# Side-chain replacements in a minibinder against a DSBA-like protein

The starting design is a 64-residue helical minibinder, modelled across a patch of helices and loops on its target, a DSBA-like thioredoxin domain-containing protein from Sphingomonadales.

Target sequence: MMPALPPCCAFHHIVSGNRAMVPTDVPPDQADVAPRKAFSRRDFAVLTGLAGVGWLGSWVLRESAPLAQDMSSNGRAQTAADQRTSRSAGNPDGSVTIVAFNDFLCPICKVTAHVLAAAVKHDGDVRIEYRDLAFFGPMAERAALVGLAMDRQSLYPAYHDRTMAMHIPLNETVLRDIGYDIGADWEQATKDLKDRRQAFLSRLHQDANLAFGLGIRGTPAFLVESLLAIGRKTEDEFLGIFAKARDLARVAK

Starting binder sequence: MKFNEEVVKKMSKEKLERLKEFFEKNPDGGEFDPKLFAELTDEELRVAMSHPDEFYKEILKELK

Co-folded model of the target and the binder:
Amino acid sequence: MMPALPPCCAFHHIVSGNRAMVPTDVPPDQADVAPRKAFSRRDFAVLTGLAGVGWLGSWVLRESAPLAQDMSSNGRAQTAADQRTSRSAGNPDGSVTIVAFNDFLCPICKVTAHVLAAAVKHDGDVRIEYRDLAFFGPMAERAALVGLAMDRQSLYPAYHDRTMAMHIPLNETVLRDIGYDIGADWEQATKDLKDRRQAFLSRLHQDANLAFGLGIRGTPAFLVESLLAIGRKTEDEFLGIFAKARDLARVAK
Amino acid sequence: MKFNEEVVKKMSKEKLERLKEFFEKNPDGGEFDPKLFAELTDEELRVAMSHPDEFYKEILKELK
């Protein structure tokens, strides 16, 4: 197993060393129609007073990066999109499935979850499937385990929505209070967390392995049918990805 | 250093005023305002949600 630091919202990501980053991989400028290759054009833009132009050009090129990577060659992508669970939301019969990889302590996940919910509501034909990861450490793992206990009481969607709406760090008291607010039998949840701990951990490990197999190294991440999207998205970006997923499915027929 | 106050120092005073108002209306640390918090950068979100008390104190300091 490759050791990987938790992604963008993880505590461990903060301690990673910084590397001096040189703006690279700017597409070669070519005066001709012929394909061009060399990074040689970079030398006058980077080494001269044109560094400012290169910076602005890099800004523009960043905006044109694809919203999602096509994962249709990865068999895990189709399996993940086809799997139906009780940890789901949106339209259960939606023509598009989005698998959301979140961490309950990830601030970017929390904001993006609200945006996703709005996009799914506006689209009307999308099913959400949740996969909870624990990149933020022991409390993230605890929040995910409580989520599995809530799932046993058919309360996972309510638990997910309330927990992701909190703007403060989670702790045992916050999780318990959420449980009471959504109508959970907290005594039974506590018993399940003890008695079923290994089964719950096995589920979290399976979801983490799926994420790693898809190349996911951080949260939030989204698999929309075969399209993998990493990081924060706007509502319009989600809607565009949903539309692209449908278009690819029509063409594949 | 866990809390990065430099993130707060770079924020516009207008954004700081809006966040100050939010925290004062929500002192118990309940649910966030999705529209306001969506305007925060990823780095600002991490600081605001991981260290809310220190974040609020630094907002007050910057608005003096």

A binder loop runs alongside the target, its G30 and F32 forming backbone hydrogen bonds with the backbones of target H167 and A165, respectively. The binder's fourth helix lies over target P107, I108 and V111. Salt bridges join binder E31 to target R162 and binder D42 to target R232.

The structures and the effect of each sequence change are computed rather than measured. Each step makes one replacement in the baseline, the best design so far, and is judged against it.

## Step 1: R46F

In the prediction, R46F appears to boost binding. Arginine at this position in the fourth helix rests against target I108, whereas phenylalanine also reaches P107 and F136. These residues form a nonpolar patch, which probably suits an aromatic ring better than a charged side chain. R46F enters the baseline.

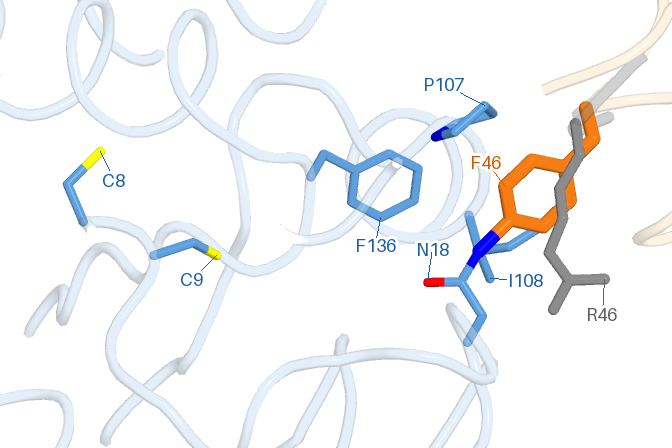
R46F with target P107, I108 and F136, showing the old side chain in gray, the new one in orange and target residues in blue. Only one of the repeated predictions is pictured each time, with dashes for its possible hydrogen bonds; the text goes by what most predictions agree on, which may be fewer bonds.

## Step 2: G30L

The binder is changed by G30L, and severe impairment of binding is predicted. The loop glycine hydrogen-bonds through its backbone to target H167. The leucine variant cannot be placed reliably, so its contacts are unknown. Glycine may allow a close approach or a backbone conformation that leucine resists. G30 stays.

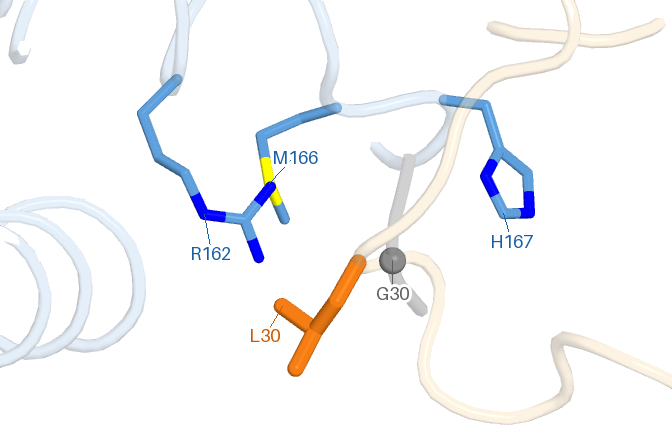
G30L with target R162, M166 and H167.

## Step 3: S50M

Predicted binding after S50M is stronger. Serine, in the fourth helix, only grazes target P107 and P169. The longer methionine settles against target P107 and F136, plausibly covering more of the nonpolar patch beside binder F46. S50M is carried forward with R46F.

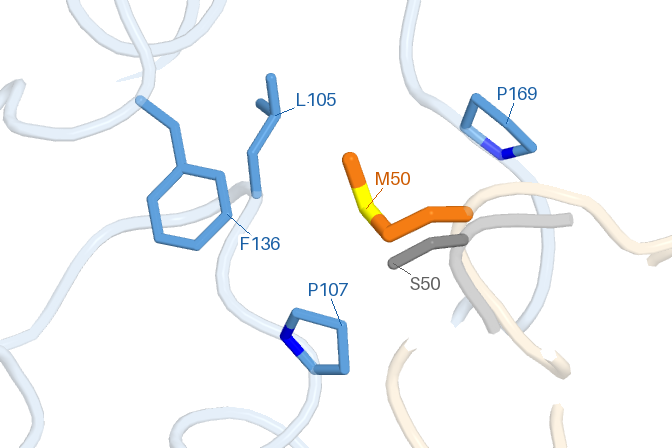
S50M with target L105, P107, F136 and P169.

## Step 4: F32G

F32G, within the binder's interface loop, is predicted to strongly disfavor binding. Phenylalanine nestles among target K110, V111, H114, A165 and H167, while glycine keeps only the backbone hydrogen bond to A165. Target H167 gains contacts with binder E31 and F37 and loses one with F23, a rearrangement that seems unable to make up for the missing ring. The baseline keeps F32.

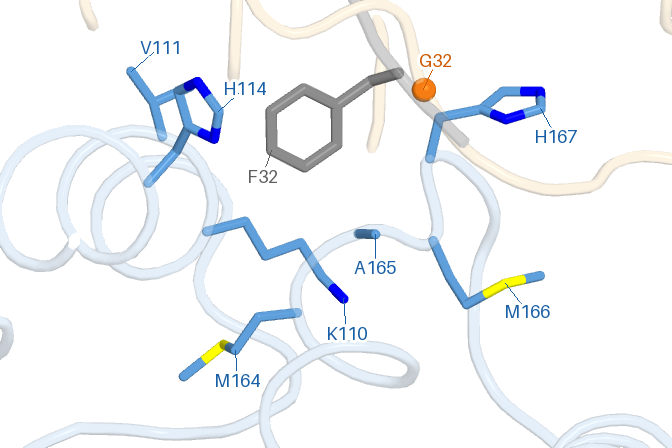
F32G with target K110, V111, H114, A165 and H167.

## Step 5: F32I

As modelled, F32I appears to compromise binding severely. Isoleucine preserves the backbone hydrogen bond and the packing with target H114, A165 and H167, but no longer reaches K110 or V111, although binder M49 now meets target K110. Hydrophobic character alone seems insufficient without the reach and flat shape of the ring. The replacement is dropped.

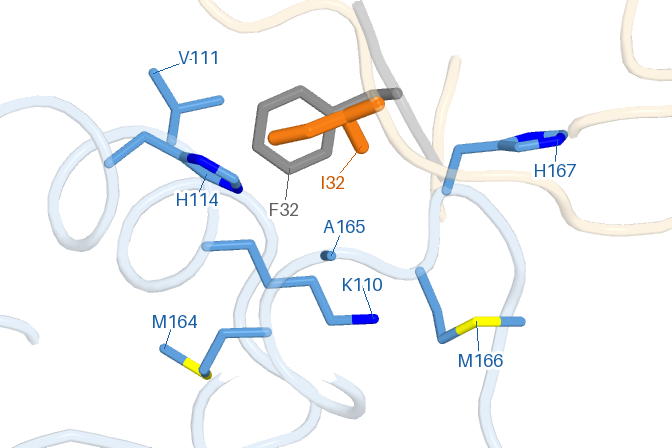
F32I with target K110, V111, H114, A165 and H167.

## Step 6: F32L

With F32L, the expected result is impaired binding, though less so than with glycine or isoleucine. Leucine keeps and loses the same target partners as isoleucine, and binder M49 again meets target K110. The salt bridge from binder E31 to target R162 also disappears. The contacts do not explain the milder penalty, but leucine branches farther from the backbone and may be easier to accommodate. F32 remains.

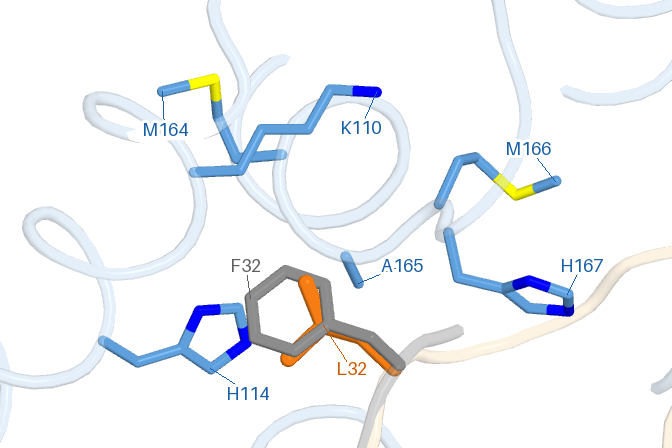
F32L with target K110, H114, A165 and H167, the old binder overlaid on the new pose.

## Step 7: M49H

Computed binding after M49H is much weaker. Methionine, in the fourth helix, lies against target P107. Histidine retains that contact, adds target K110 and hydrogen-bonds to the backbone of target H167, while binder M50 loses its contact with P107. A rigid, polar ring may fit this space less well than a flexible, nonpolar chain, despite the added hydrogen bond. M49 is retained.

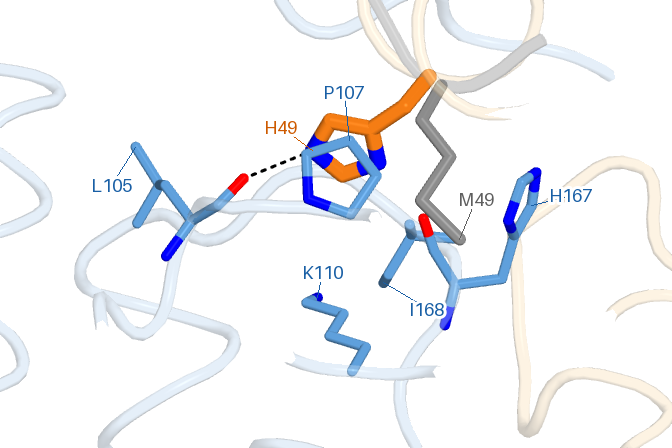
M49H with target P107, K110 and H167, the old binder overlaid on the new pose.

## Step 8: L40Q

L40Q, in the loop before the fourth helix, strongly disfavors binding in the prediction. Both residues hydrogen-bond to target R232 through the backbone, but the binder shifts on the target. The preserved bond cannot explain the loss. Leucine may instead support the binder's own fold in a way that polar glutamine cannot. The baseline is unchanged.

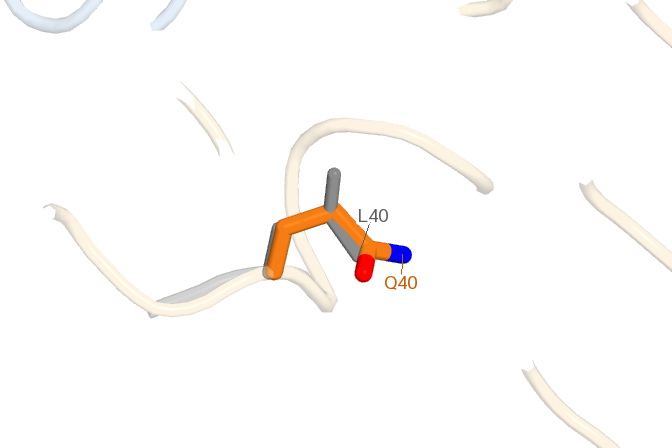
L40Q, with no target residue near enough to be drawn.

## Step 9: M49F

By computation, M49F appears to compromise binding severely. Phenylalanine keeps methionine's contact with target P107 and adds K110 and H167. Since this nonpolar ring fares poorly too, polarity alone is unlikely to explain the histidine result. The position may need a slender chain that bends to fit. M49F is set aside.

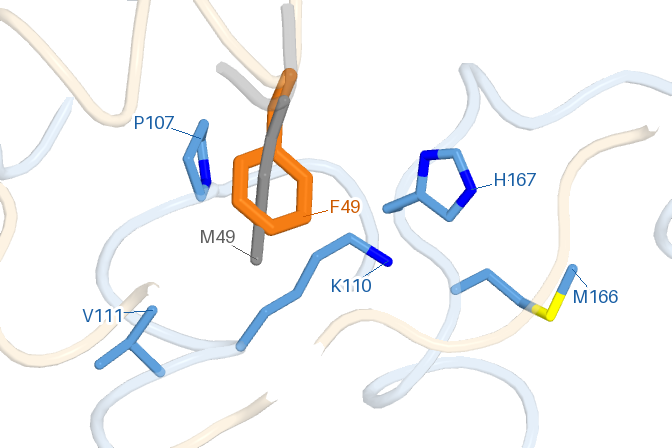
M49F with target P107, K110, V111, M166 and H167.

## Step 10: E31M

The binder is changed by E31M, and a large loss of predicted binding follows. Methionine still lies against target A165 but cannot form the loop glutamate's salt bridge with target R162. Losing the charge pair is a likely cause, though perhaps not the only one, since F32L loses the same bridge at a smaller cost. E31 stays.

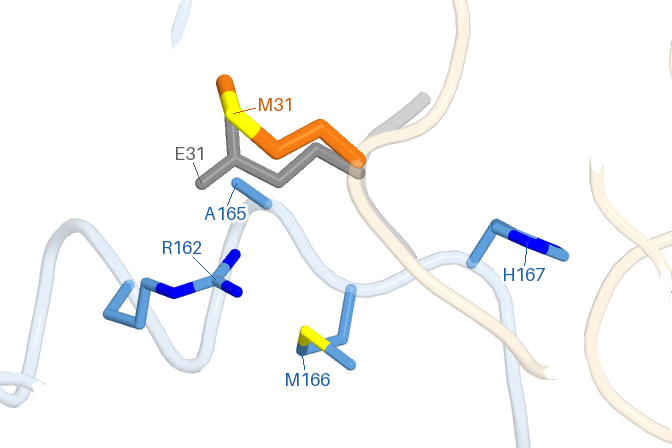
E31M with target R162, A165, M166 and H167.

## Step 11: P34M

Binding after P34M is expected to be much weaker. Proline, in the third helix, sits against target H114. Methionine touches both H114 and V111, and binder M49 picks up target K110. These gains do not account for the result. Proline restricts the backbone and may help hold the neighboring interface loop in shape. The baseline keeps P34.

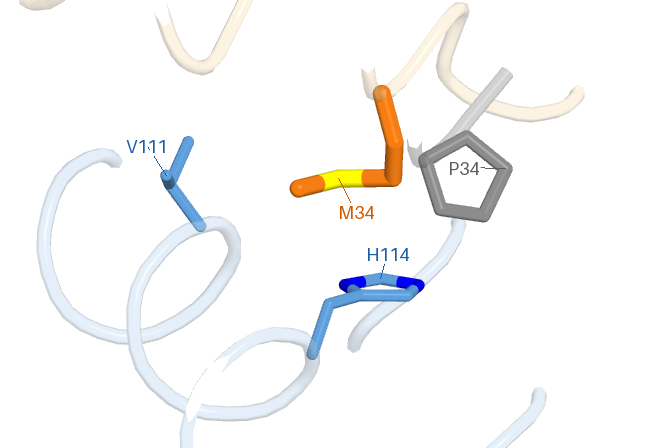
P34M with target V111 and H114.

## Step 12: M49S

M49S, within the fourth helix, is computed to strongly disfavor binding. Methionine contacts target P107, whereas the serine variant has no dependable arrangement on the target. Serine is probably too short and polar to fill the space. Together with the two ring replacements, this suggests a need for length, flexibility and nonpolar character at once. M49 remains.

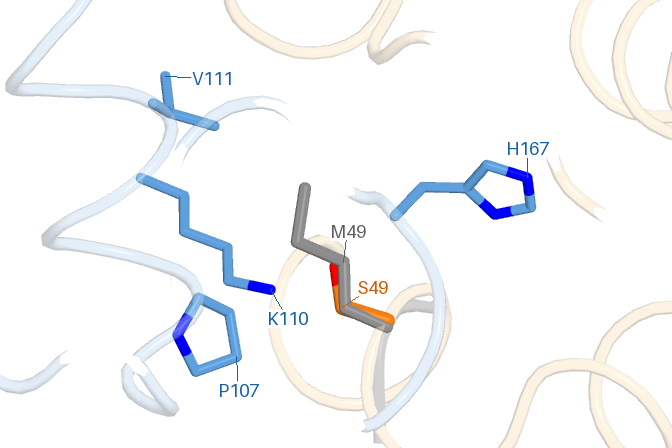
M49S overlaid on the baseline pose, with target P107, K110, V111 and H167.

## Step 13: L45F

In the prediction, L45F appears to weaken binding greatly. Leucine extends from the fourth helix to target I108 and V111. With phenylalanine, the binder's placement is too uncertain for contacts to be read. The ring may be too bulky here, although it suits the adjacent position 46. L45 is retained.

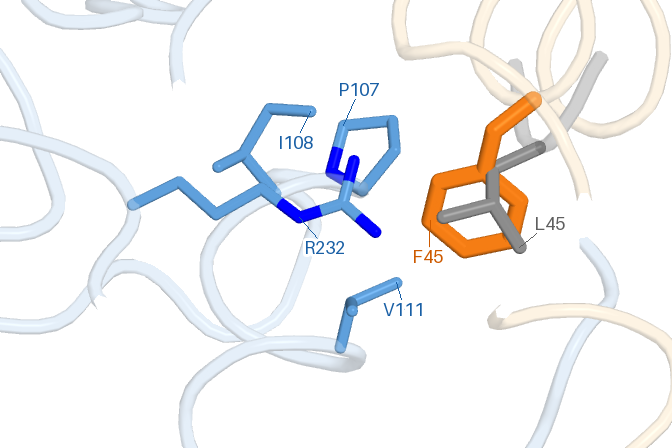
L45F with target P107, I108, V111 and R232.

## Step 14: F22S

When the binder is changed by F22S, modelled binding is impaired. Phenylalanine in the second helix leans on target H167, while serine makes no lasting contact with the target. Binder F32 gains a contact with target M166, which apparently does not offset the lost packing around the histidine. F22 stays.

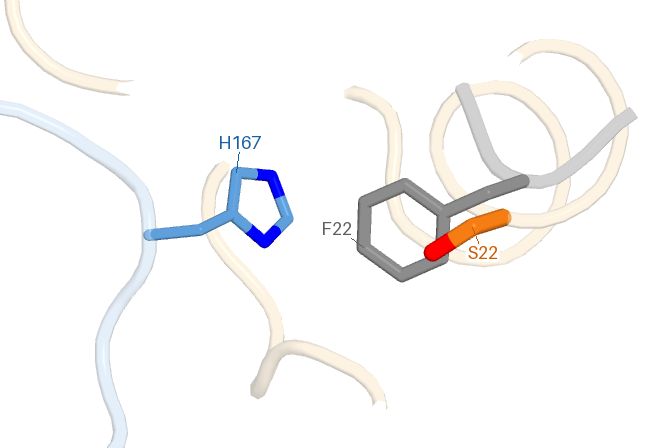
F22S with target H167.

## Step 15: A48L

Predicted binding after A48L is much weaker. Alanine, in the fourth helix, only brushes target H167, and the leucine variant yields no trustworthy complex. A light contact need not mean spare room: a larger side chain could crowd either the target or the binder's own core. The replacement is dropped.

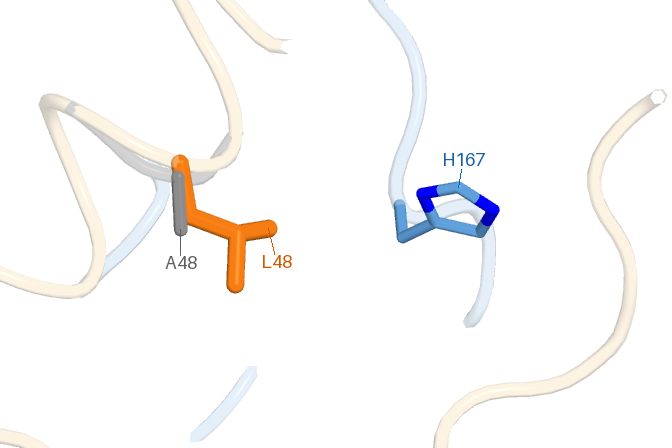
A48L overlaid on the baseline pose, with target H167.

## Step 16: E39D

E39D, in the third helix, is predicted to disfavor binding. Neither acidic residue holds a consistent contact with the target, yet the binder moves, so direct contacts offer no explanation. Aspartate is shorter and less favorable in helices than glutamate, and it may alter the binder's local shape. The baseline keeps E39.

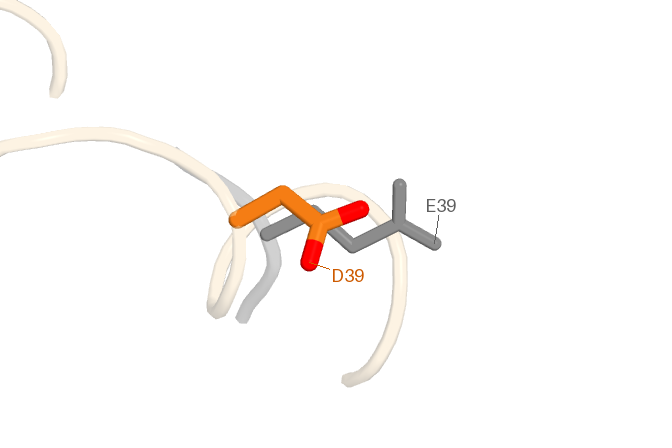
E39D, with no target residue near enough to be drawn.

## Step 17: A38L

As modelled, A38L appears to boost binding. Alanine, in the third helix, offers only a backbone hydrogen bond to target R232. Leucine keeps it and reaches target V111 and V115, probably burying nonpolar surface that alanine leaves uncovered. Binder M49 also gains target K110, but that contact occurs in less favored variants too. A38L joins the baseline.

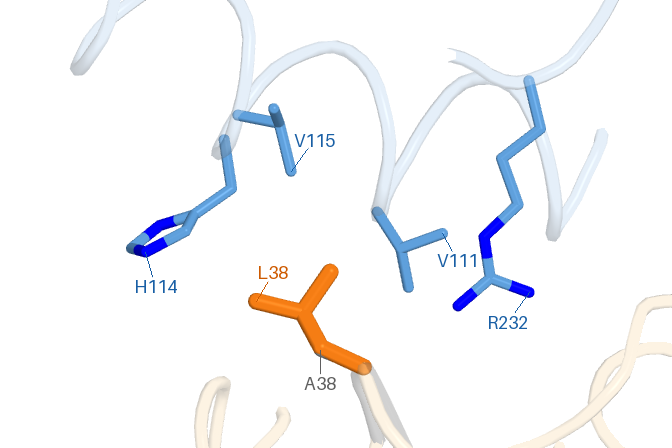
A38L with target V111, H114, V115 and R232, the old binder overlaid on the new pose.

## Step 18: F23T

The binder is changed by F23T, with essentially no net effect on predicted binding. Phenylalanine in the second helix touches target H167, and threonine has no persistent target partner. This contact seems more dispensable than the one that neighboring binder F22 makes with the same histidine. With no clear gain, the baseline keeps F23.

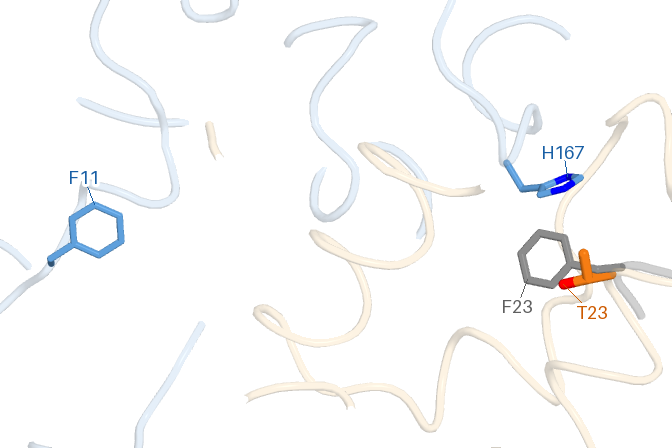
F23T with target F11 and H167.

## The final design: A38L/R46F/S50M

The best design of the series carries A38L/R46F/S50M. Its interface is modelled with confidence, and its predicted binding is far better than that of the starting design.

Final binder sequence: MKFNEEVVKKMSKEKLERLKEFFEKNPDGGEFDPKLFLELTDEELFVAMMHPDEFYKEILKELK

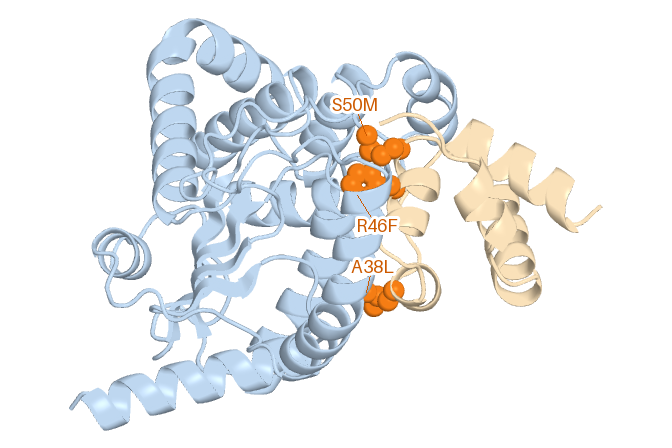
The whole final complex, with the target pale blue, the binder pale orange and the A38L/R46F/S50M side chains as orange spheres.

## What this target wants from a binder

The predictions favor hydrophobic coverage of two neighboring target surfaces. Binder F46 and M50 cover the patch formed by target P107, I108 and F136, while binder L38 covers target V111 and V115. At each position, a sizeable nonpolar side chain does better than the charged or small residue it replaces.

Elsewhere, shape appears to matter as much as hydrophobicity. The predictions favor phenylalanine at binder position 32, reaching target K110, V111 and H114, leucine at 45 against target I108 and V111, and flexible methionine at 49 against target P107. They also favor a ring at 22 beside target H167, whereas binder position 23 tolerates threonine.

The favored design surrounds this packing with polar contacts. Binder E31 pairs with target R162, and the backbones of binder G30 and F32 bond to target H167 and A165. Target R232 meets the backbones of binder L38 and L40 and the charge of binder D42, whose contribution is untested.

The predictions argue against adding bulk at binder G30, L45 or A48, shrinking F22 or F32, placing a ring or serine at 49, and removing the charge at 31. They also favor keeping binder P34, E39 and L40, which may help maintain the binder's shape. Added contacts alone are a poor guide: the favored replacements extend onto nonpolar target surface while leaving the existing interface in place.